# Reworking a nanobody against a Streptomyces monooxygenase family protein

Target, an antibiotic biosynthesis monooxygenase family protein from an unclassified Streptomyces (possibly one domain of it): MIELADVDETSPYPKQLLEETGPVVLVNTIVAPDGKVAEVLAAWTQDSVYFKRQPGFISAQMHKGVGSSRALMNIAVWESAGHLHAALTSPEFAGAAERYPDGTVAHPHLYERLAVQGVCVG

Starting nanobody: QVQLVETGGGLVQAGGSLRLSCVASGGSLSIYNVGWFRQAPGKERDFVAGINTDGSNTYYQDSVKGRFTISRDNAKNTVYLQMNSLKPEDTAVYYCKAVDAYLGALFKGGYVWGRGTLVTVSS

The two are predicted to dock like this:
Amino acid sequence: MIELADVDETSPYPKQLLEETGPVVLVNTIVAPDGKVAEVLAAWTQDSVYFKRQPGFISAQMHKGVGSSRALMNIAVWESAGHLHAALTSPEFAGAAERYPDGTVAHPHLYERLAVQGVCVG
Amino acid sequence: QVQLVETGGGLVQAGGSLRLSCVASGGSLSIYNVGWFRQAPGKERDFVAGINTDGSNTYYQDSVKGRFTISRDNAKNTVYLQMNSLKPEDTAVYYCKAVDAYLGALFKGGYVWGRGTLVTVSS
Repeated sequence: MIELADVDETSPYPKQLLEETGPVVLVNTIVAPDGKVAEVLAAWTQDSVYFKRQPGFISAQMHKGVGSSRALMNIAVWESAGHLHAALTSPEFAGAAERYPDGTVAHPHLYERLAVQGVCVG
Repeated sequence: QVQLVETGGGLVQAGGSLRLSCVASGGSLSIYNVGWFRQAPGKERDFVAGINTDGSNTYYQDSVKGRFTISRDNAKNTVYLQMNSLKPEDTAVYYCKAVDAYLGALFKGGYVWGRGTLVTVSS
């Protein structure tokens, strides 16, 4: 089964999901057990078919780690943390932590786009 | 953590009715969104019907709309699936799933499955 580890212990992902927000960026790094990257991707793909249909979903882009890395990293955009929370708690969601190989660890965290003058737009 | 037991499965003739129950123990079902799923031999587990914590929203797979009704009685710690006009295609093991409305299905401890109850619809 997949287990979640917080990126920032002082602002854990479950609490972020309950914040009132505008658009959020989910960055989720998923580290597979040895030889299990394809299985992790298959499980994520099934979940993503469901998420694509949910209110407030904007986009997702999966990335593979360079070289022989066991990491995958999804960047997803949602209209708000509340929309993502509703999708994760829906009785329609067939997804479950046990669909992922044992030893899979994810590091999800929510971000808001930040404008930095002269560097990036928000 | 809450534990779920399904009852009410059995053998029924096509066109008949069954009522499934998902009874919770070890905690209150009132903080959970609940779904019924079914799995036919050799197939993946498919969503059938769902209900939110207070029963104000219900959800149905298209193939069961108008035939199946999900309901809940939080005082009895139970969610029901009334299945009418049953067809041989409805033959499956039926599972209830409780999803913590705070934690969600991907967190350890944020969901629980029942053990399933077999429904067989004969022609």

The site centred on the target's Ser90–Ala96 loop and the helical residues flanking it, including His85, Leu88, Thr89, Ala97 and Glu98. Leu4, Pro14 and Leu18 offered further nonpolar surface. The nanobody bound mainly through CDR3, helped by CDR1, CDR2 and the framework. Its residues are numbered sequentially, not by an antibody scheme.

All structures and effects here are a model's predictions, plausible but untested by experiment.

## Step 1: T58I/A105P

With T58I/A105P, the modelled interaction became stronger than in the starting design. In CDR3, Ala105 had made a backbone hydrogen bond to the target's Leu88 and leaned on Phe93. Proline, which has no backbone NH, gave up that bond but lay against both Phe93 and Ala94, and may have stiffened the loop. CDR2 position 58 had no lasting contact before or after. The pair became the current lead.

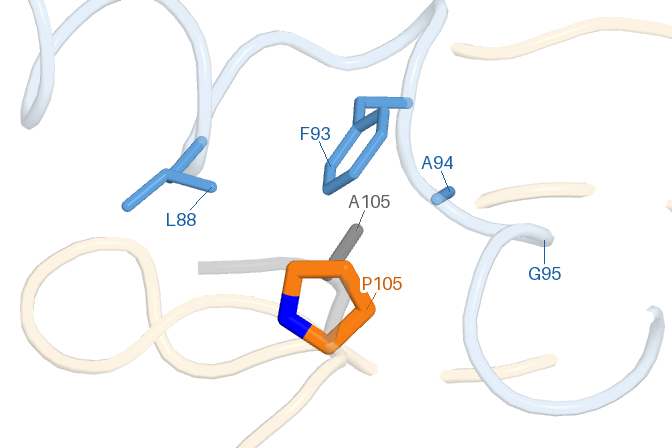
A105P beside target Leu88, Phe93, Ala94 and Gly95, with the old side chain gray, the new one orange and target residues blue. The close-ups each come from a single predicted structure, whose polar contacts are dashed; only those that persist from model to model count as bonds in the text.

## Step 2: P105N/F107Q

P105N/F107Q made the modelled interaction much weaker, and the model could not place the nanobody reliably. Pro105 had rested on the target's Phe93 and Ala94, and Phe107 on the patch around Leu4 and Pro14. Polar amides probably suited these greasy surfaces poorly, though either swap could have been responsible.

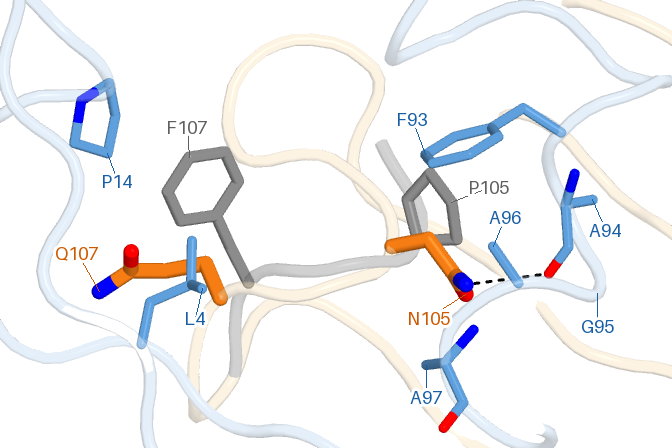
P105N/F107Q with target Leu4, Pro14 and Phe93 through Ala97.

## Step 3: N57D/K97R

N57D/K97R strengthened the modelled interaction and was carried forward. CDR3's Lys97 had bonded to the backbone of target Ala94 and formed a salt bridge with Glu98. Arginine instead hydrogen-bonded to the Phe93 and Gly95 backbone while lying against Ala94. Its broad guanidinium group can span neighbouring carbonyls, a plausible advantage here. In CDR2, Asn57 had only grazed target Pro91, and aspartate held no steady contact.

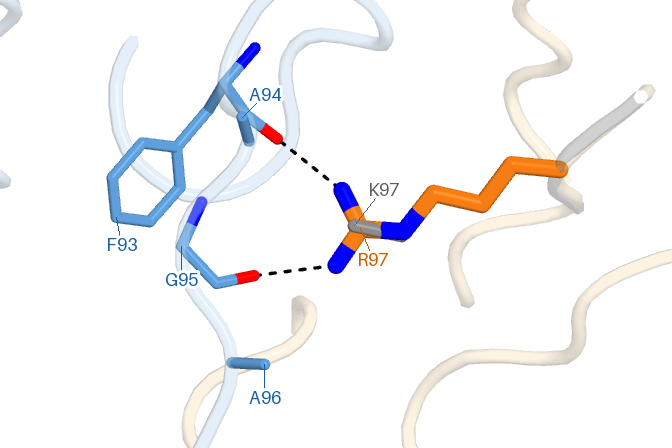
K97R with target Phe93 through Ala96, the old binder overlaid on the new pose.

## Step 4: N33I/Y59W

After N33I/Y59W, the modelled interaction was far weaker, with no dependable binding pose. CDR1's Asn33 had hydrogen-bonded to the backbone of target Thr89, and both it and CDR2's Tyr59 had touched Pro91. An isoleucine side chain cannot make that bond, while tryptophan adds bulk. This pair alone could not separate the two effects.

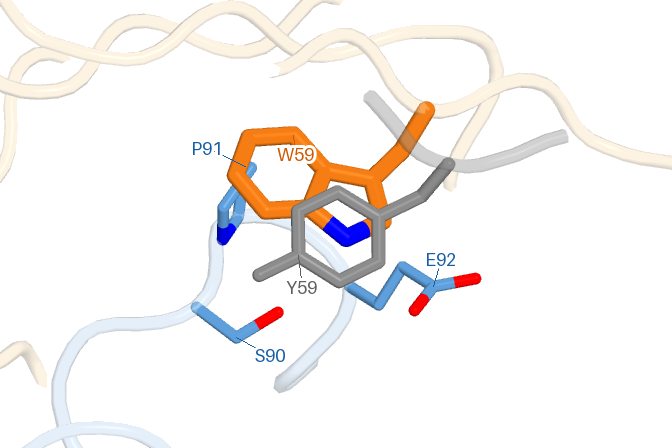
Y59W near target Ser90, Pro91 and Glu92.

## Step 5: R97K/F107V

The modelled interaction weakened with R97K/F107V. Lysine traded arginine's bonds to the target's Phe93 and Gly95 backbone for the Ala94 bond and Glu98 salt bridge. Val107 kept target Pro14 but lost Leu4. The pose also shifted, pulling the binder's Asn33 and Phe47 off Pro91, and the regained salt bridge apparently did not compensate.

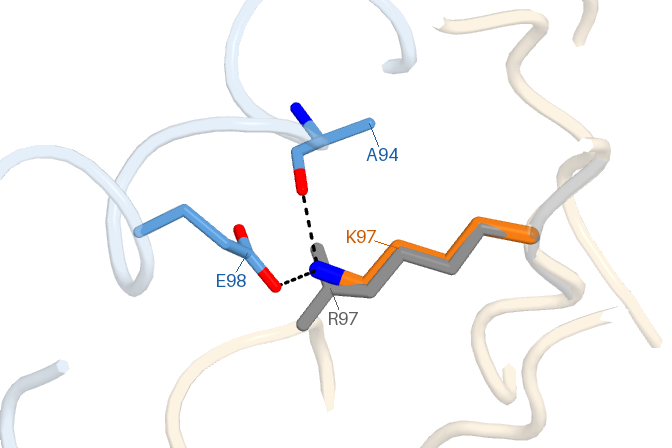
R97K with target Ala94 and Glu98, the old binder overlaid on the new pose.

## Step 6: L106Q/Y111F

L106Q/Y111F sharply weakened the modelled interaction and left the pose uncertain. In CDR3, Leu106 had sat against the target's Phe93 and Ala96, while Tyr111 had covered Ala96 and hydrogen-bonded to Glu98. Glutamine brought polarity to a hydrophobic contact, and phenylalanine lacked tyrosine's bonding hydroxyl. Either could have been costly.

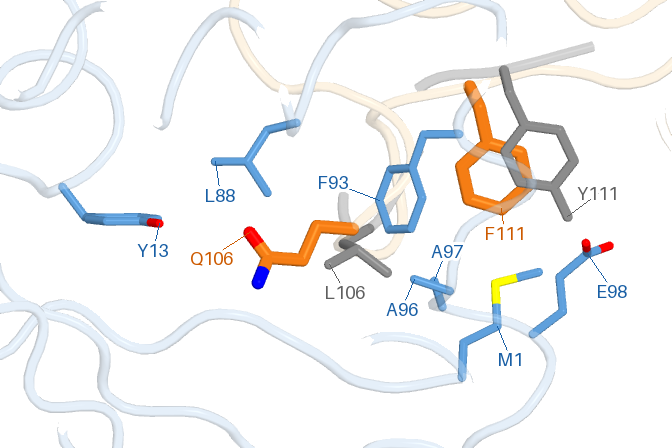
L106Q/Y111F among target Met1, Tyr13, Leu88, Phe93, Ala96, Ala97 and Glu98.

## Step 7: R97K/Y102I

R97K/Y102I gave a much weaker modelled interaction than the current lead. CDR3's Ile102 still touched the target's Pro14 and Leu18, but tyrosine's backbone bond to His85 was gone, perhaps because the branched residue repositioned the chain. Lys97 bonded to target Ala94 in place of Phe93 and Gly95, this time without a salt bridge. The binder's Asn33 and Phe47 again left Pro91.

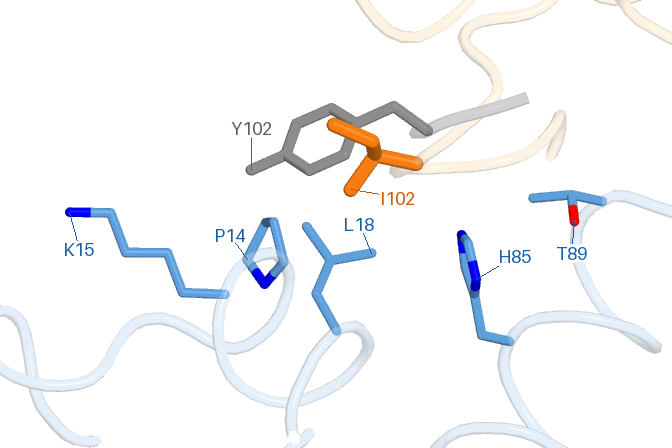
Y102I beside target Pro14, Lys15, Leu18, His85 and Thr89.

## Step 8: Y59W/F107V

Y59W/F107V produced a stronger modelled interaction and became the current lead. Trp59 lay on target Pro91 as tyrosine had, its larger ring a natural partner for proline. Val107 kept target Leu4 but released Pro14. The binder's Leu106 gained Gly95, while its Ala101 lost a backbone bond to His85 and its Tyr102 left Pro14.

These contacts did not clearly explain the gain. Both swaps had appeared in weaker designs, which cast suspicion on their earlier partners, N33I and R97K.

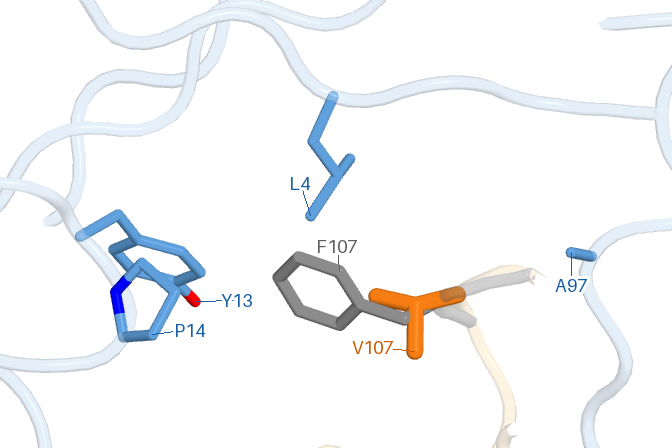
F107V with target Leu4, Tyr13, Pro14 and Ala97.

## Step 9: N33G/L106D

The modelled interaction fell steeply with N33G/L106D, and no trustworthy pose emerged. Glycine removed the side chain that had bonded to target Thr89 and touched Pro91. Aspartate put a charge where leucine had nestled against the target's Phe93, Gly95 and Ala96, probably an expensive place to bury one.

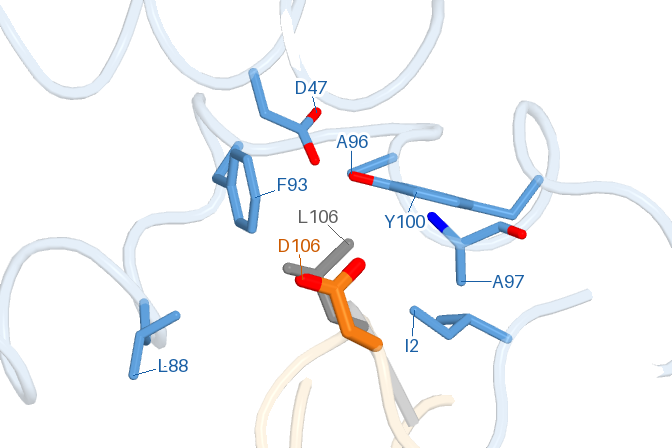
L106D among target Ile2, Asp47, Leu88, Phe93, Ala96, Ala97 and Tyr100.

## Step 10: V99N/G104L

V99N/G104L left the modelled interaction far weaker. In CDR3, Asn99 replaced valine's packing on target Thr89 with a hydrogen bond to its backbone. Leu104 reached the target's Tyr13, Leu17 and Leu88, where glycine had merely brushed Leu88 and Thr89. However, the binder's Pro105 moved toward Leu88, losing Gly95 and a backbone bond it had by then formed with target Ala97. The new contacts may have come at the price of displacing the loop.

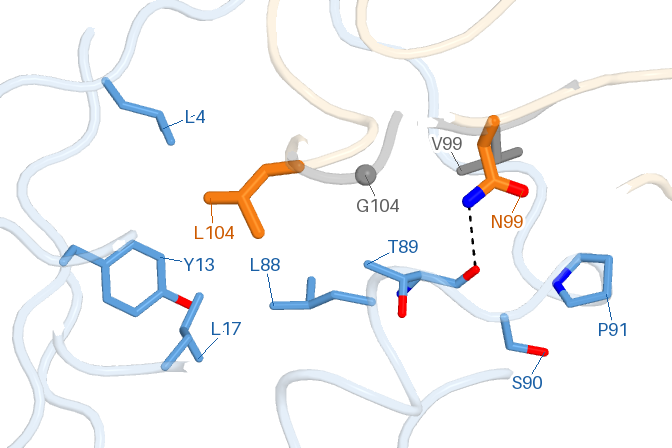
V99N/G104L with target Leu4, Tyr13, Leu17 and Leu88 through Pro91.

## Step 11: P105G/L106A

Under P105G/L106A, the modelled interaction became much weaker. Gly105 made a backbone bond to target Leu88 but lost proline's hold on Phe93, Gly95 and Ala97. Ala106 reached only Phe93, leaving Gly95 and Ala96. Smaller side chains and a looser backbone probably fitted the target's loop less well.

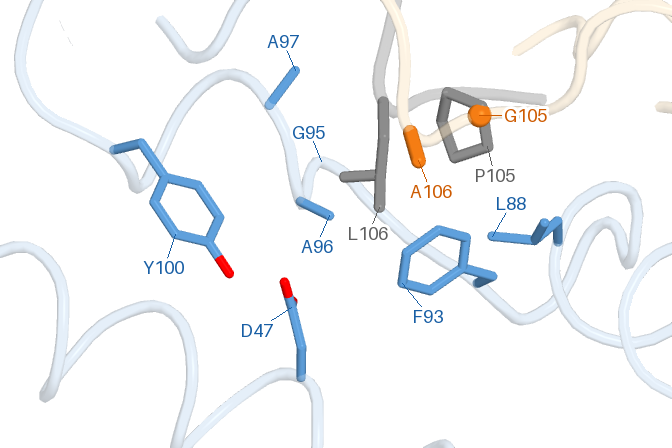
P105G/L106A with target Asp47, Leu88, Phe93, Gly95, Ala96, Ala97 and Tyr100.

## Step 12: R97K/V107W

R97K/V107W greatly weakened the modelled interaction, and the model found no convincing pose. The swaps removed the arginine bonded to the target's Phe93 and Gly95 and put a large ring where valine had met Leu4. Crowding was possible, but phenylalanine had fitted there earlier, so size was not clearly to blame.

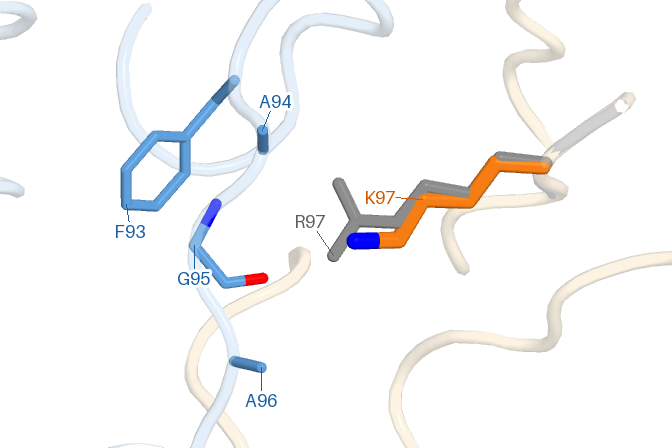
R97K with target Phe93 through Ala96, the variant overlaid on the earlier design's pose.

## Step 13: R97K/V107I

R97K/V107I also made the modelled interaction far weaker. Lys97 kept the backbone bond to target Phe93 but lost Gly95 and Ala94, and Ile107 made no lasting contact. CDR3 rearranged: Pro105 left the target's Gly95 and Ala97, and Leu106 moved from Phe93 toward Tyr13 and Pro14. Each return to lysine had accompanied a loss, which pointed to a preference for arginine, although R97K was never tested alone.

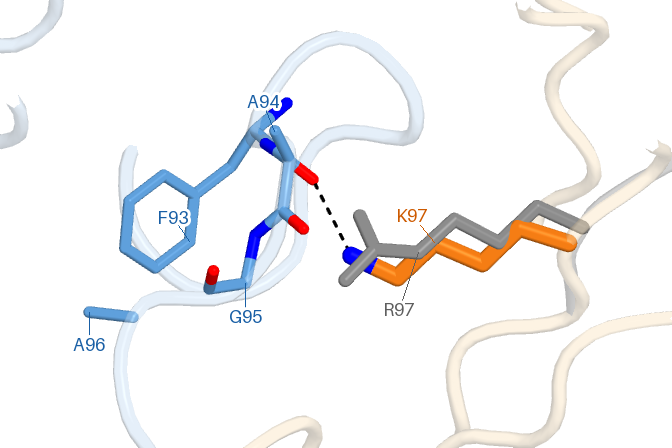
R97K beside target Phe93, Ala94, Gly95 and Ala96.

## Step 14: L103Y/P105S

With L103Y/P105S, the modelled interaction was weaker. CDR3 position 103 only skimmed target Thr89 as either leucine or tyrosine. Ser105 kept the backbone bond to target Ala97 and hydrogen-bonded to the Gly95 backbone, but lost proline's packing on Phe93 and Gly95. The polar contact seemed an incomplete substitute for the ring.

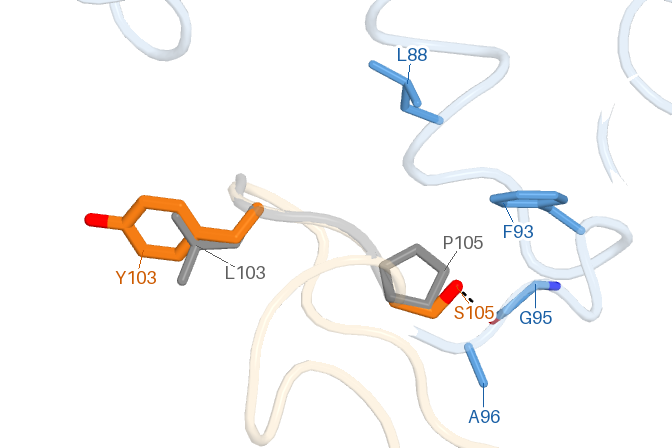
L103Y/P105S near target Leu88, Phe93, Gly95 and Ala96.

## Step 15: G35L/Y102F

G35L/Y102F weakened the modelled interaction severely, leaving no reliable pose. CDR1's Gly35 had sat at the edge of target Pro91, where leucine may have lacked room. Tyr102 had lain on target Leu18 and bonded to His85 through its own backbone. Phenylalanine could in principle do both, making G35L the likelier, though unproven, cause.

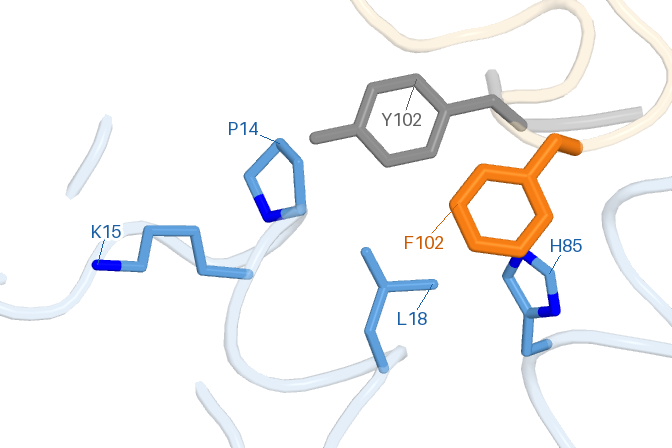
Y102F beside target Pro14, Lys15, Leu18 and His85.

## The resulting design

The best design came from step 8: QVQLVETGGGLVQAGGSLRLSCVASGGSLSIYNVGWFRQAPGKERDFVAGINTDGSDIWYQDSVKGRFTISRDNAKNTVYLQMNSLKPEDTAVYYCRAVDAYLGPLVKGGYVWGRGTLVTVSS

It carried N57D/T58I/Y59W/K97R/A105P/F107V. Its modelled interaction was far stronger than the starting nanobody's, and its interface was predicted with confidence.

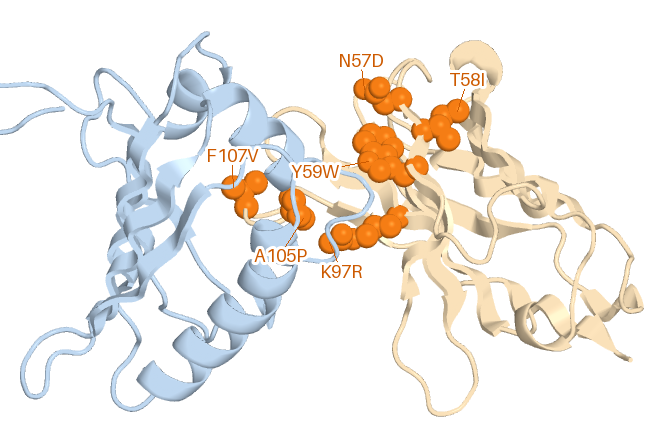
The final complex, with the target pale blue, the binder pale orange and side chains that differ from the start as orange spheres.

## What this target wants from a binder

The predictions favored a close grip on the target's stretch from Thr89 to Glu98. Because swaps came in pairs, each single-position preference is an inference.

In CDR3, they favored arginine at 97 to bond with the target's Phe93 and Gly95 backbone, proline at 105 and leucine at 106 to cover Phe93 and its small neighbours, and tyrosine at 111 to meet Glu98. Around that core, the best design had Val99 on target Thr89, Tyr102 at Leu18 and His85, and a compact nonpolar residue at 107 on Leu4.

Outside CDR3, the binder's Asn33 bonded to the Thr89 backbone, and its aromatic Phe37, Phe47 and Trp59 lay along the target's Pro91, Glu92 and Ala94. Binder positions 57 and 58 showed no direct role in that design.

The predictions argued against lysine at binder position 97, polar or very small replacements at 105 and 106, losing Asn33, and bulky residues in place of Gly35 or Gly104. Extra contacts did not pay when CDR3 slipped from its seat on the target's loop.